Side-chain replacements in a minibinder for a sigma-70 domain protein

The target is an RNA polymerase sigma-70 domain-containing protein from a Solirubrobacterales bacterium, possibly a single domain of it: MDKTRLDNRDLTYRERRVLELRYGLDGAPPRTLAEVAQILDLSRESVRQLEHHALEVLGIRASPPMAAD

The starting binder has 78 residues: SEERSRRDEERDRIIRRLQRRIDGLRREEDRFEELAGASSSPAARRYYREQQERIVFEIRDALQQLIRYRREARRERS

This is the structural model for those sequences.
């Protein structure tokens, strides 16, 4: 079974790992923020910030309140 | 060619739809996180966290599709 791998030059290594671990893109079930933080030796807040930025690189934006769009 | 241009436009439309879906799912997850943090009821907190887990799986599925479409688009444009 082919695993979905992130191949994106605009993501840092940490950003890629956060998405892969958080959403189980490495073939394992998705992990909680606490689990990802433990694996990467980061705070939960740092993991969430990396997740947010990585998704923005993929064009997935957390819109500010009531922005046009 | 026009055939290639039409496939590119359709793929771009699918990518944008997936991006919007994931954005919406992330906002919904954040809403449940806020509700869980504000709730004094153990049963309500458990329900909200269960919804977050469901949403994370939905994001995974949509994200996997997005990555496949983006990879295909890159190959055709390189």
């Amino acid at each position: 079974m082919d695993k979905t791998r992130l191949d994106n030059r605009d993501l840092t290594y940490r950003e890629r790992r956060v998405l892969e671990l958080r959403y189980g893109l490495d073939g394992a079930p998705p992990r909680t923020l606490a689990e990802v933080a433990q694996i990467l030796d980061l705070s939960r807040e740092s993991v969430r910030q990396l997740e947010h930025h990585a998704l923005e690189v993929l064009g997935i934006r957390a819109s500010p309140p009531m922005a046009a769009d | 060619s026009e055939e290639r241009s039409r496939r590119d436009e359709e793929r771009d439309r699918i990518i944008r739809r997936l991006q919007r879906r994931i954005d919406g799912l992330r906002r919904e997850e954040d809403r449940f996180e806020e509700l869980a943090g504000a709730s004094s009821s153990p049963a309500a907190r458990r329900y909200y966290r269960e919804q977050q887990e469901r949403i994370v799986f939905e994001i995974r599925d949509a994200l996997q599709q997005l990555i496949r479409y983006r990879r295909e688009a890159r190959r055709e444009r390189s």

The site combines helical residues of the target, including R22, Y23, R48, L55 and L58, with its N-terminal segment and the loops around P30 and I60. The binder's first helix runs past target residues 55–61 and reaches both arginines, while its second lies across target Y23 and P30 and extends to the N-terminal segment. All structures and binding effects are computed, and none has been checked by experiment. Each variant is compared with its parent, the best design up to that point. Residues belong to the binder unless attributed to the target.

Q19S/R70F is predicted to weaken binding. Q19 hydrogen-bonds to the backbone of target L58 and rests against target G59 and I60; the shorter serine loses the bond and only grazes the loop. F70 also makes less contact with target L58 than the arginine does. Either loss could contribute, and the starting design remains the parent.

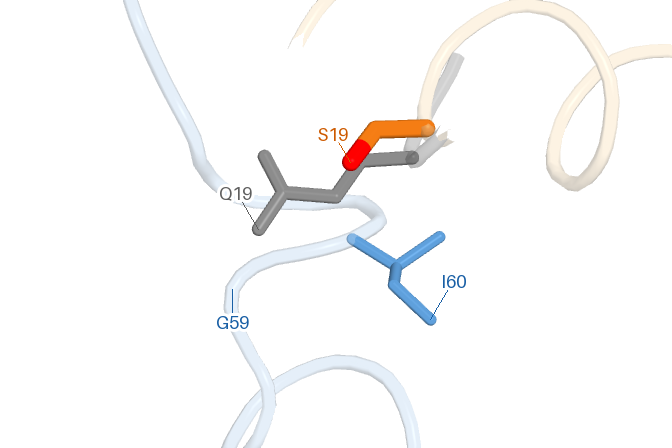
Q19S beside target G59 and I60, with the old binder superposed on the new pose; in all close-ups the old side chain is gray, the new one orange and target residues blue. Dashes in these pictures mark polar contacts in a single prediction; a bond that most other predictions lack is treated as absent in the text.

I22F/V56Y is strongly disfavored by the calculation and is discarded. In the parent, I22 lies against target I60, and V56 against target Y23 and P30. The variant has no reliably placed complex, so its contacts cannot be interpreted, although two aromatic rings may be too bulky for these positions.

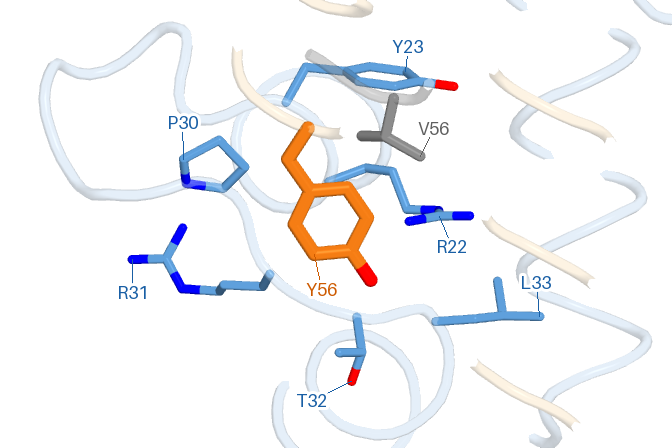
V56Y with target R22, Y23 and P30 and neighboring residues.

F57Y is predicted to strengthen binding and becomes the parent. Both rings stack against target P30, so the added hydroxyl preserves a common aromatic–proline arrangement. Elsewhere, R74 gains contact with target N8, while Q64 leaves target T4 and R71 loses its bond to the backbone of target R5. These changes do not readily explain the gain.

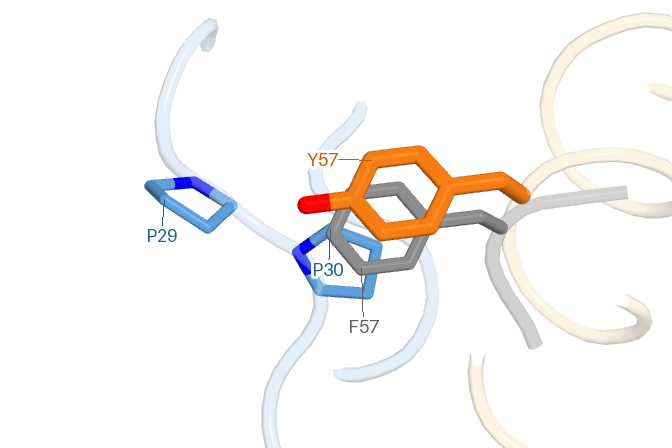
F57Y next to target P29 and P30.

I22R/Y57R/I67V is expected to hurt considerably, and the parent stands. The binder shifts, with R22 lying against target E51 and L55 instead of I60. R57 gives up the contact with target P30, V67 has no stable partner, and Q19 loses its backbone hydrogen bond. Putting charges at two nonpolar contacts plausibly unseats the binder, though no replacement is tested alone.

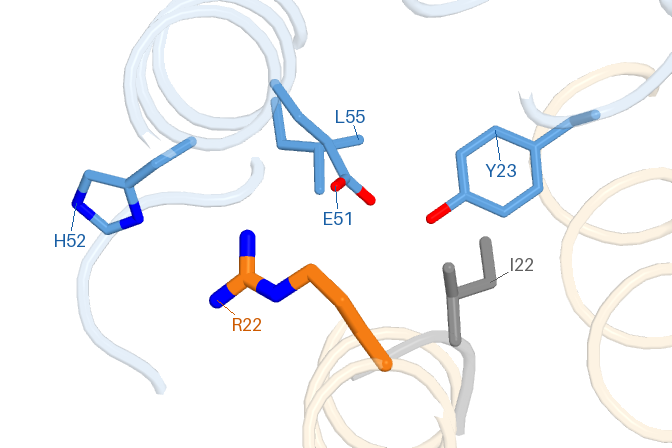
I22R near target E51 and L55, with the old binder superposed on the new pose.

G37E/Q64R leaves predicted binding essentially unchanged and is not adopted. Position 37 makes no lasting target contact with either residue. R64 trades the glutamine's packing against target L25 for glancing contacts along the same loop, suggesting that this packing matters little.

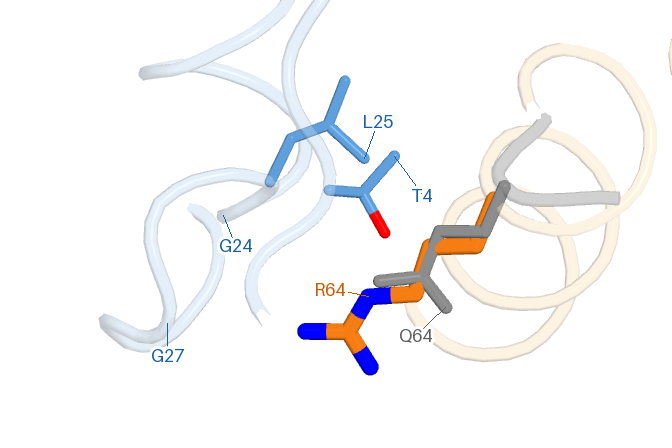
Q64R beside target G24, L25 and G27.

R27M is predicted to be tolerated, without an advantage that would displace the parent. The arginine only brushes target R61 and S63, and methionine makes no persistent contact, as fits a position at the rim of the interface.

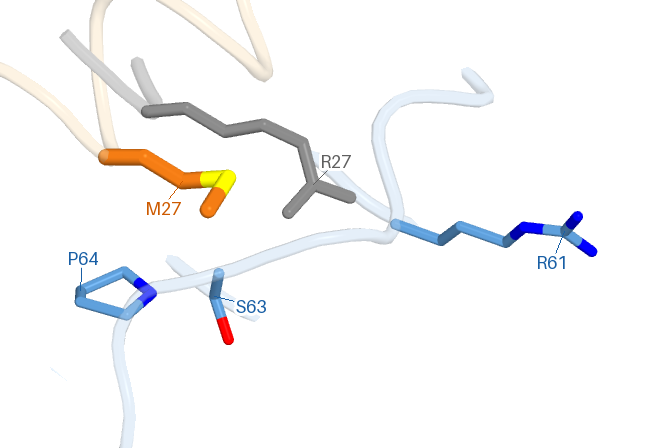
R27M near target R61, S63 and P64.

R26V/G37E/R70Q is favored by the calculation, and all three replacements are carried forward. V26 keeps the nonpolar contact with target L55 but gives up the arginine's hydrogen bond to target Y23 and salt bridge to target E51. E37 now pairs with target R44. Q70 exchanges a salt bridge to target D10 and packing on target L58 for a hydrogen bond to the L58 backbone. Removing positive charge may suit this arginine-rich target, but the individual contributions are unresolved.

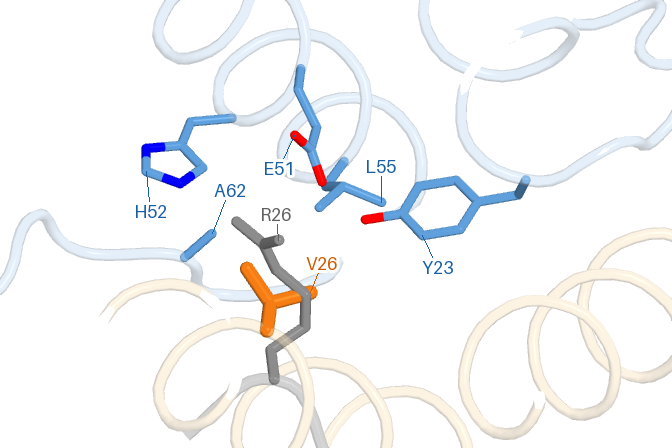
R26V with target Y23, E51, L55 and A62.

E29Y/Y57F has little net effect on predicted binding, so the parent is kept. Y29 replaces the salt bridge to target R22 with a hydrogen bond, and F57 still sits on target P30. Either ring can evidently make that contact, although the second replacement could mask a cost of removing the hydroxyl.

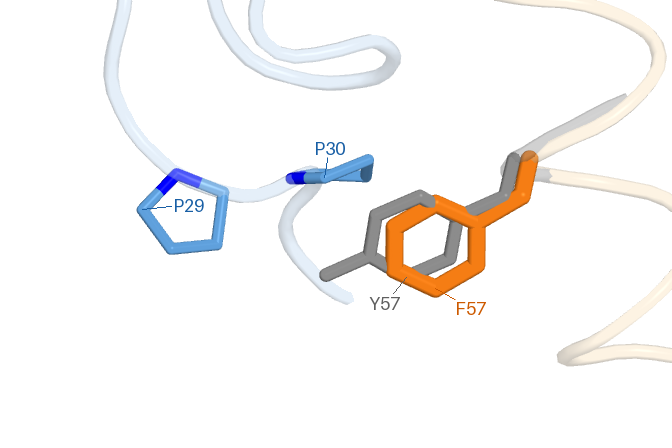
Y57F against target P29 and P30.

D23Q/L63I/R71L is predicted to be damaging and is set aside. Q23 adds a hydrogen bond to the backbone of target R61, and I63 contacts target L25 as well as Y23. L71, however, loses the arginine's bond to the backbone of target R5 and its salt bridge to target D7. The cost could lie there, in removing an acid beside target R61, or in placing a β-branched residue in the helix.

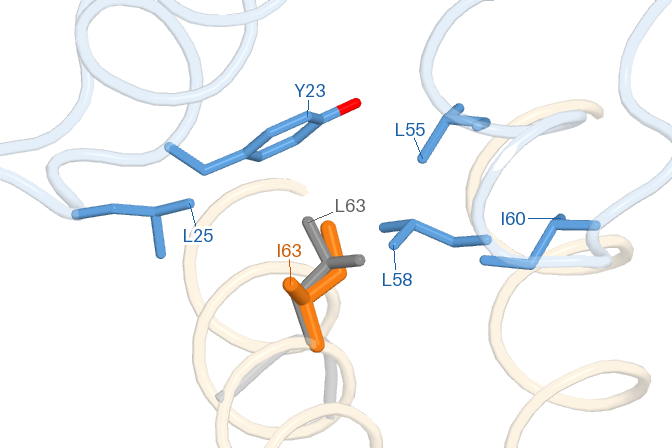
L63I among target Y23, L25, L55, L58 and I60.

E9R/D30H is expected to help and provides the new parent. Position 9 has no sustained target contact before or after. D30 hydrogen-bonds to target H52, whereas H30 both hydrogen-bonds to and packs against target R48, and E29 gains a salt bridge to that same arginine. This closer engagement of target R48 is a plausible explanation, though an indirect effect of R9 is not excluded.

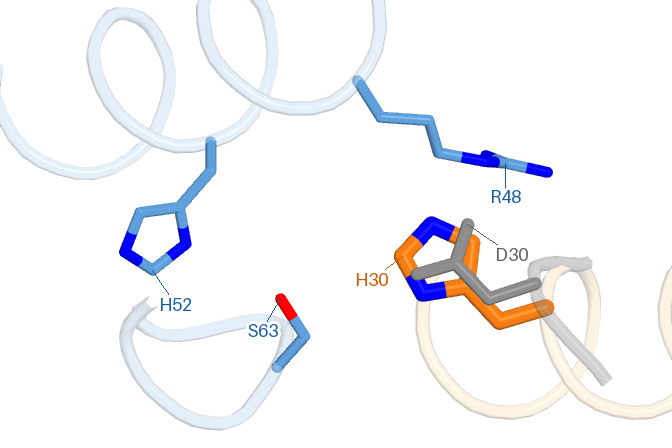
D30H with target R48, H52 and S63.

E33D/V56L is predicted to be neutral and is not retained. D33 forms a salt bridge with target R48, which E33 only skims, but E29 loses its own, so one acid appears to substitute for another. L56 keeps the valine's contacts with target Y23 and P30, indicating room for a somewhat larger aliphatic group.

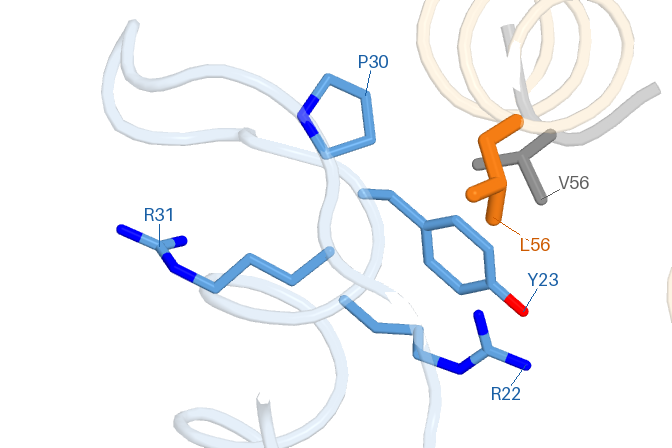
V56L beside target Y23 and P30, flanked by R22 and R31.

V56L/L66A/I67L is predicted to weaken binding greatly, leaving the parent in place. A66 scarcely reaches target I60, which L66 covers, and L67 moves to that residue from the isoleucine's partners, target T4 and L6. The binder shifts, Q19 switches its backbone bond from target L58 to G59, and L56 additionally touches target R31. Since V56L is tolerated alongside E33D, the replacements at 66 and 67 are the likelier cause.

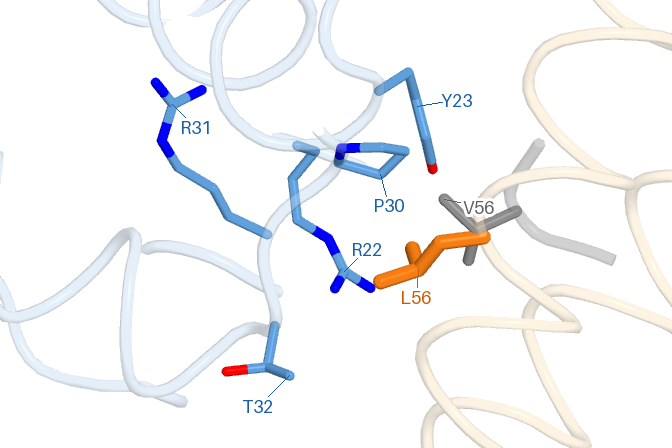
V56L with target Y23, P30 and R31 and their neighbors.

For E29D/V56Y/R74T the calculation gives a large loss, and the variant is dropped. The shorter D29 forms neither of the glutamate's salt bridges to target R22 and R48, and T74 loses the pairing with target D7. Y56 spreads onto target R22 in addition to Y23 and P30, while L66 leaves target I60. Both variants containing V56Y fare very poorly, which suggests crowding, but neither isolates it.

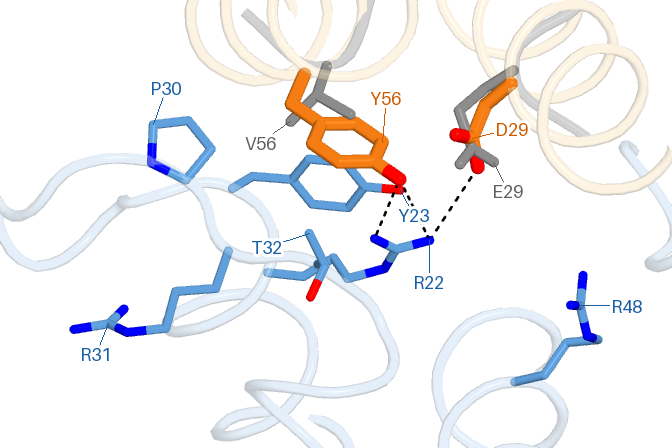
V56Y and E29D with target R22, Y23, P30 and R48.

Q64R/R71A is expected neither to help nor to hurt, and the parent is unchanged. R64 loses the glutamine's hydrogen bond to target T4, and A71 abandons target R5 and D7. These polar contacts thus appear dispensable, which argues against loss of R71 as the sole explanation for D23Q/L63I/R71L.

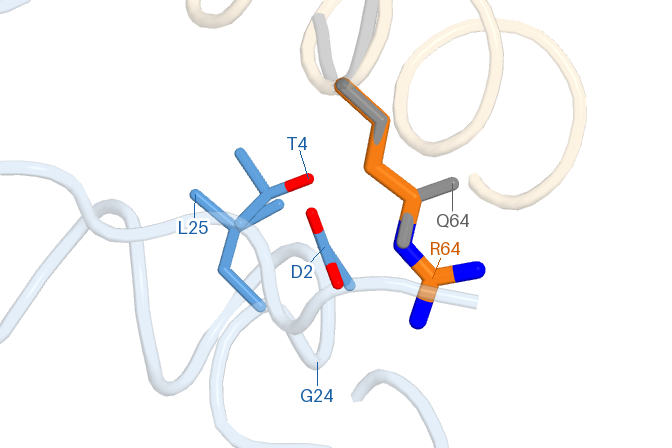
Q64R near target D2, T4, G24 and L25.

E29Y/I67T is disfavored by the calculation and is not taken forward. Y29 lies against target R22 and Y23 in place of the salt bridges to target R22 and R48, while E33 picks up target R22. The smaller, more polar T67 retains target L6 but loses T4. E29Y is tolerated alongside Y57F, pointing toward I67T, although that earlier parent lacks the bridge from E29 to target R48.

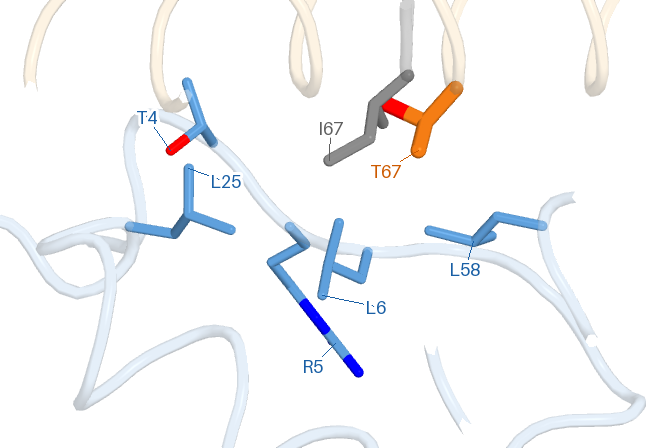
I67T beside target T4, L6 and L25.

D23A is predicted to be tolerated but offers no gain, so it is not kept. Alanine loses the aspartate's packing on target R61 and its hydrogen bond to the backbone of target A62, touching the loop only lightly. Those contacts therefore seem to contribute little.

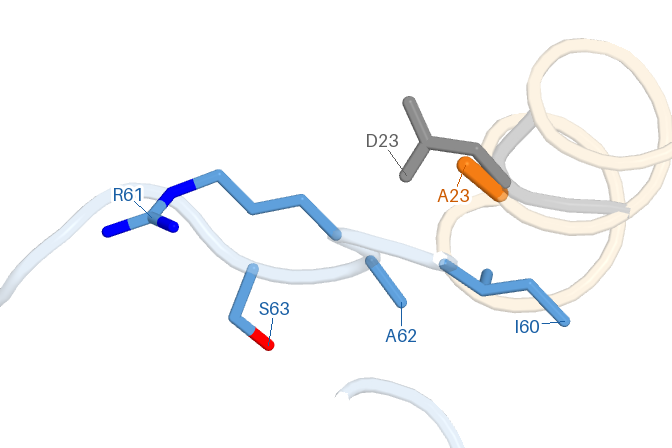
D23A alongside target I60, R61, A62 and S63.

The best design overall carries E9R/R26V/D30H/G37E/F57Y/R70Q. It has a confidently modeled interface and is predicted to bind far better than the starting design. Its sequence is: SEERSRRDRERDRIIRRLQRRIDGLVREEHRFEELAEASSSPAARRYYREQQERIVYEIRDALQQLIRYQREARRERS

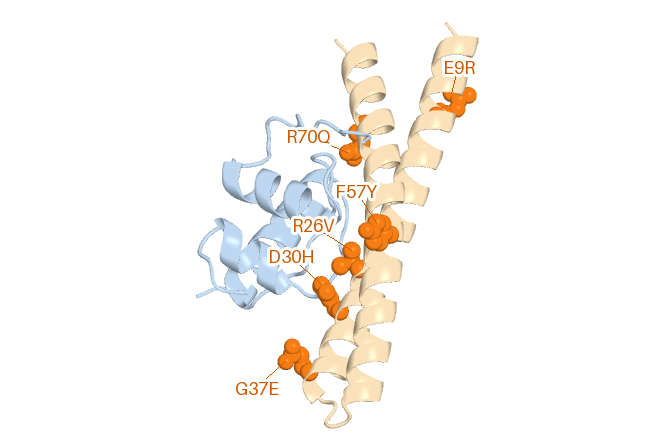
The final complex, with the target pale blue, the binder pale orange and side chains that differ from the start shown as orange spheres.

The predictions favor a binder that covers the target's nonpolar patches with closely fitting side chains: I22 and L66 on target I60, V26 on target L55, and I67 on target T4 and L6. Target Y23 is covered by I59, R60, L63 and a modest aliphatic residue at 56, and target P30 suits an aromatic ring at 57, with tyrosine preferred in the direct comparison. The favored polar contacts are glutamines at 19 and 70, bonded to the backbone of target L58, and E29 and H30 around target R48, with E29 also reaching target R22. Positions 23, 27, 64 and 71 appear more permissive.

The calculations argue against tyrosine at 56, bulk or charge at 22, arginine at 57, shortening residues 19, 29 or 66, and replacing I67. These cautions come from combined replacements, so they mark likely risks rather than individually established effects.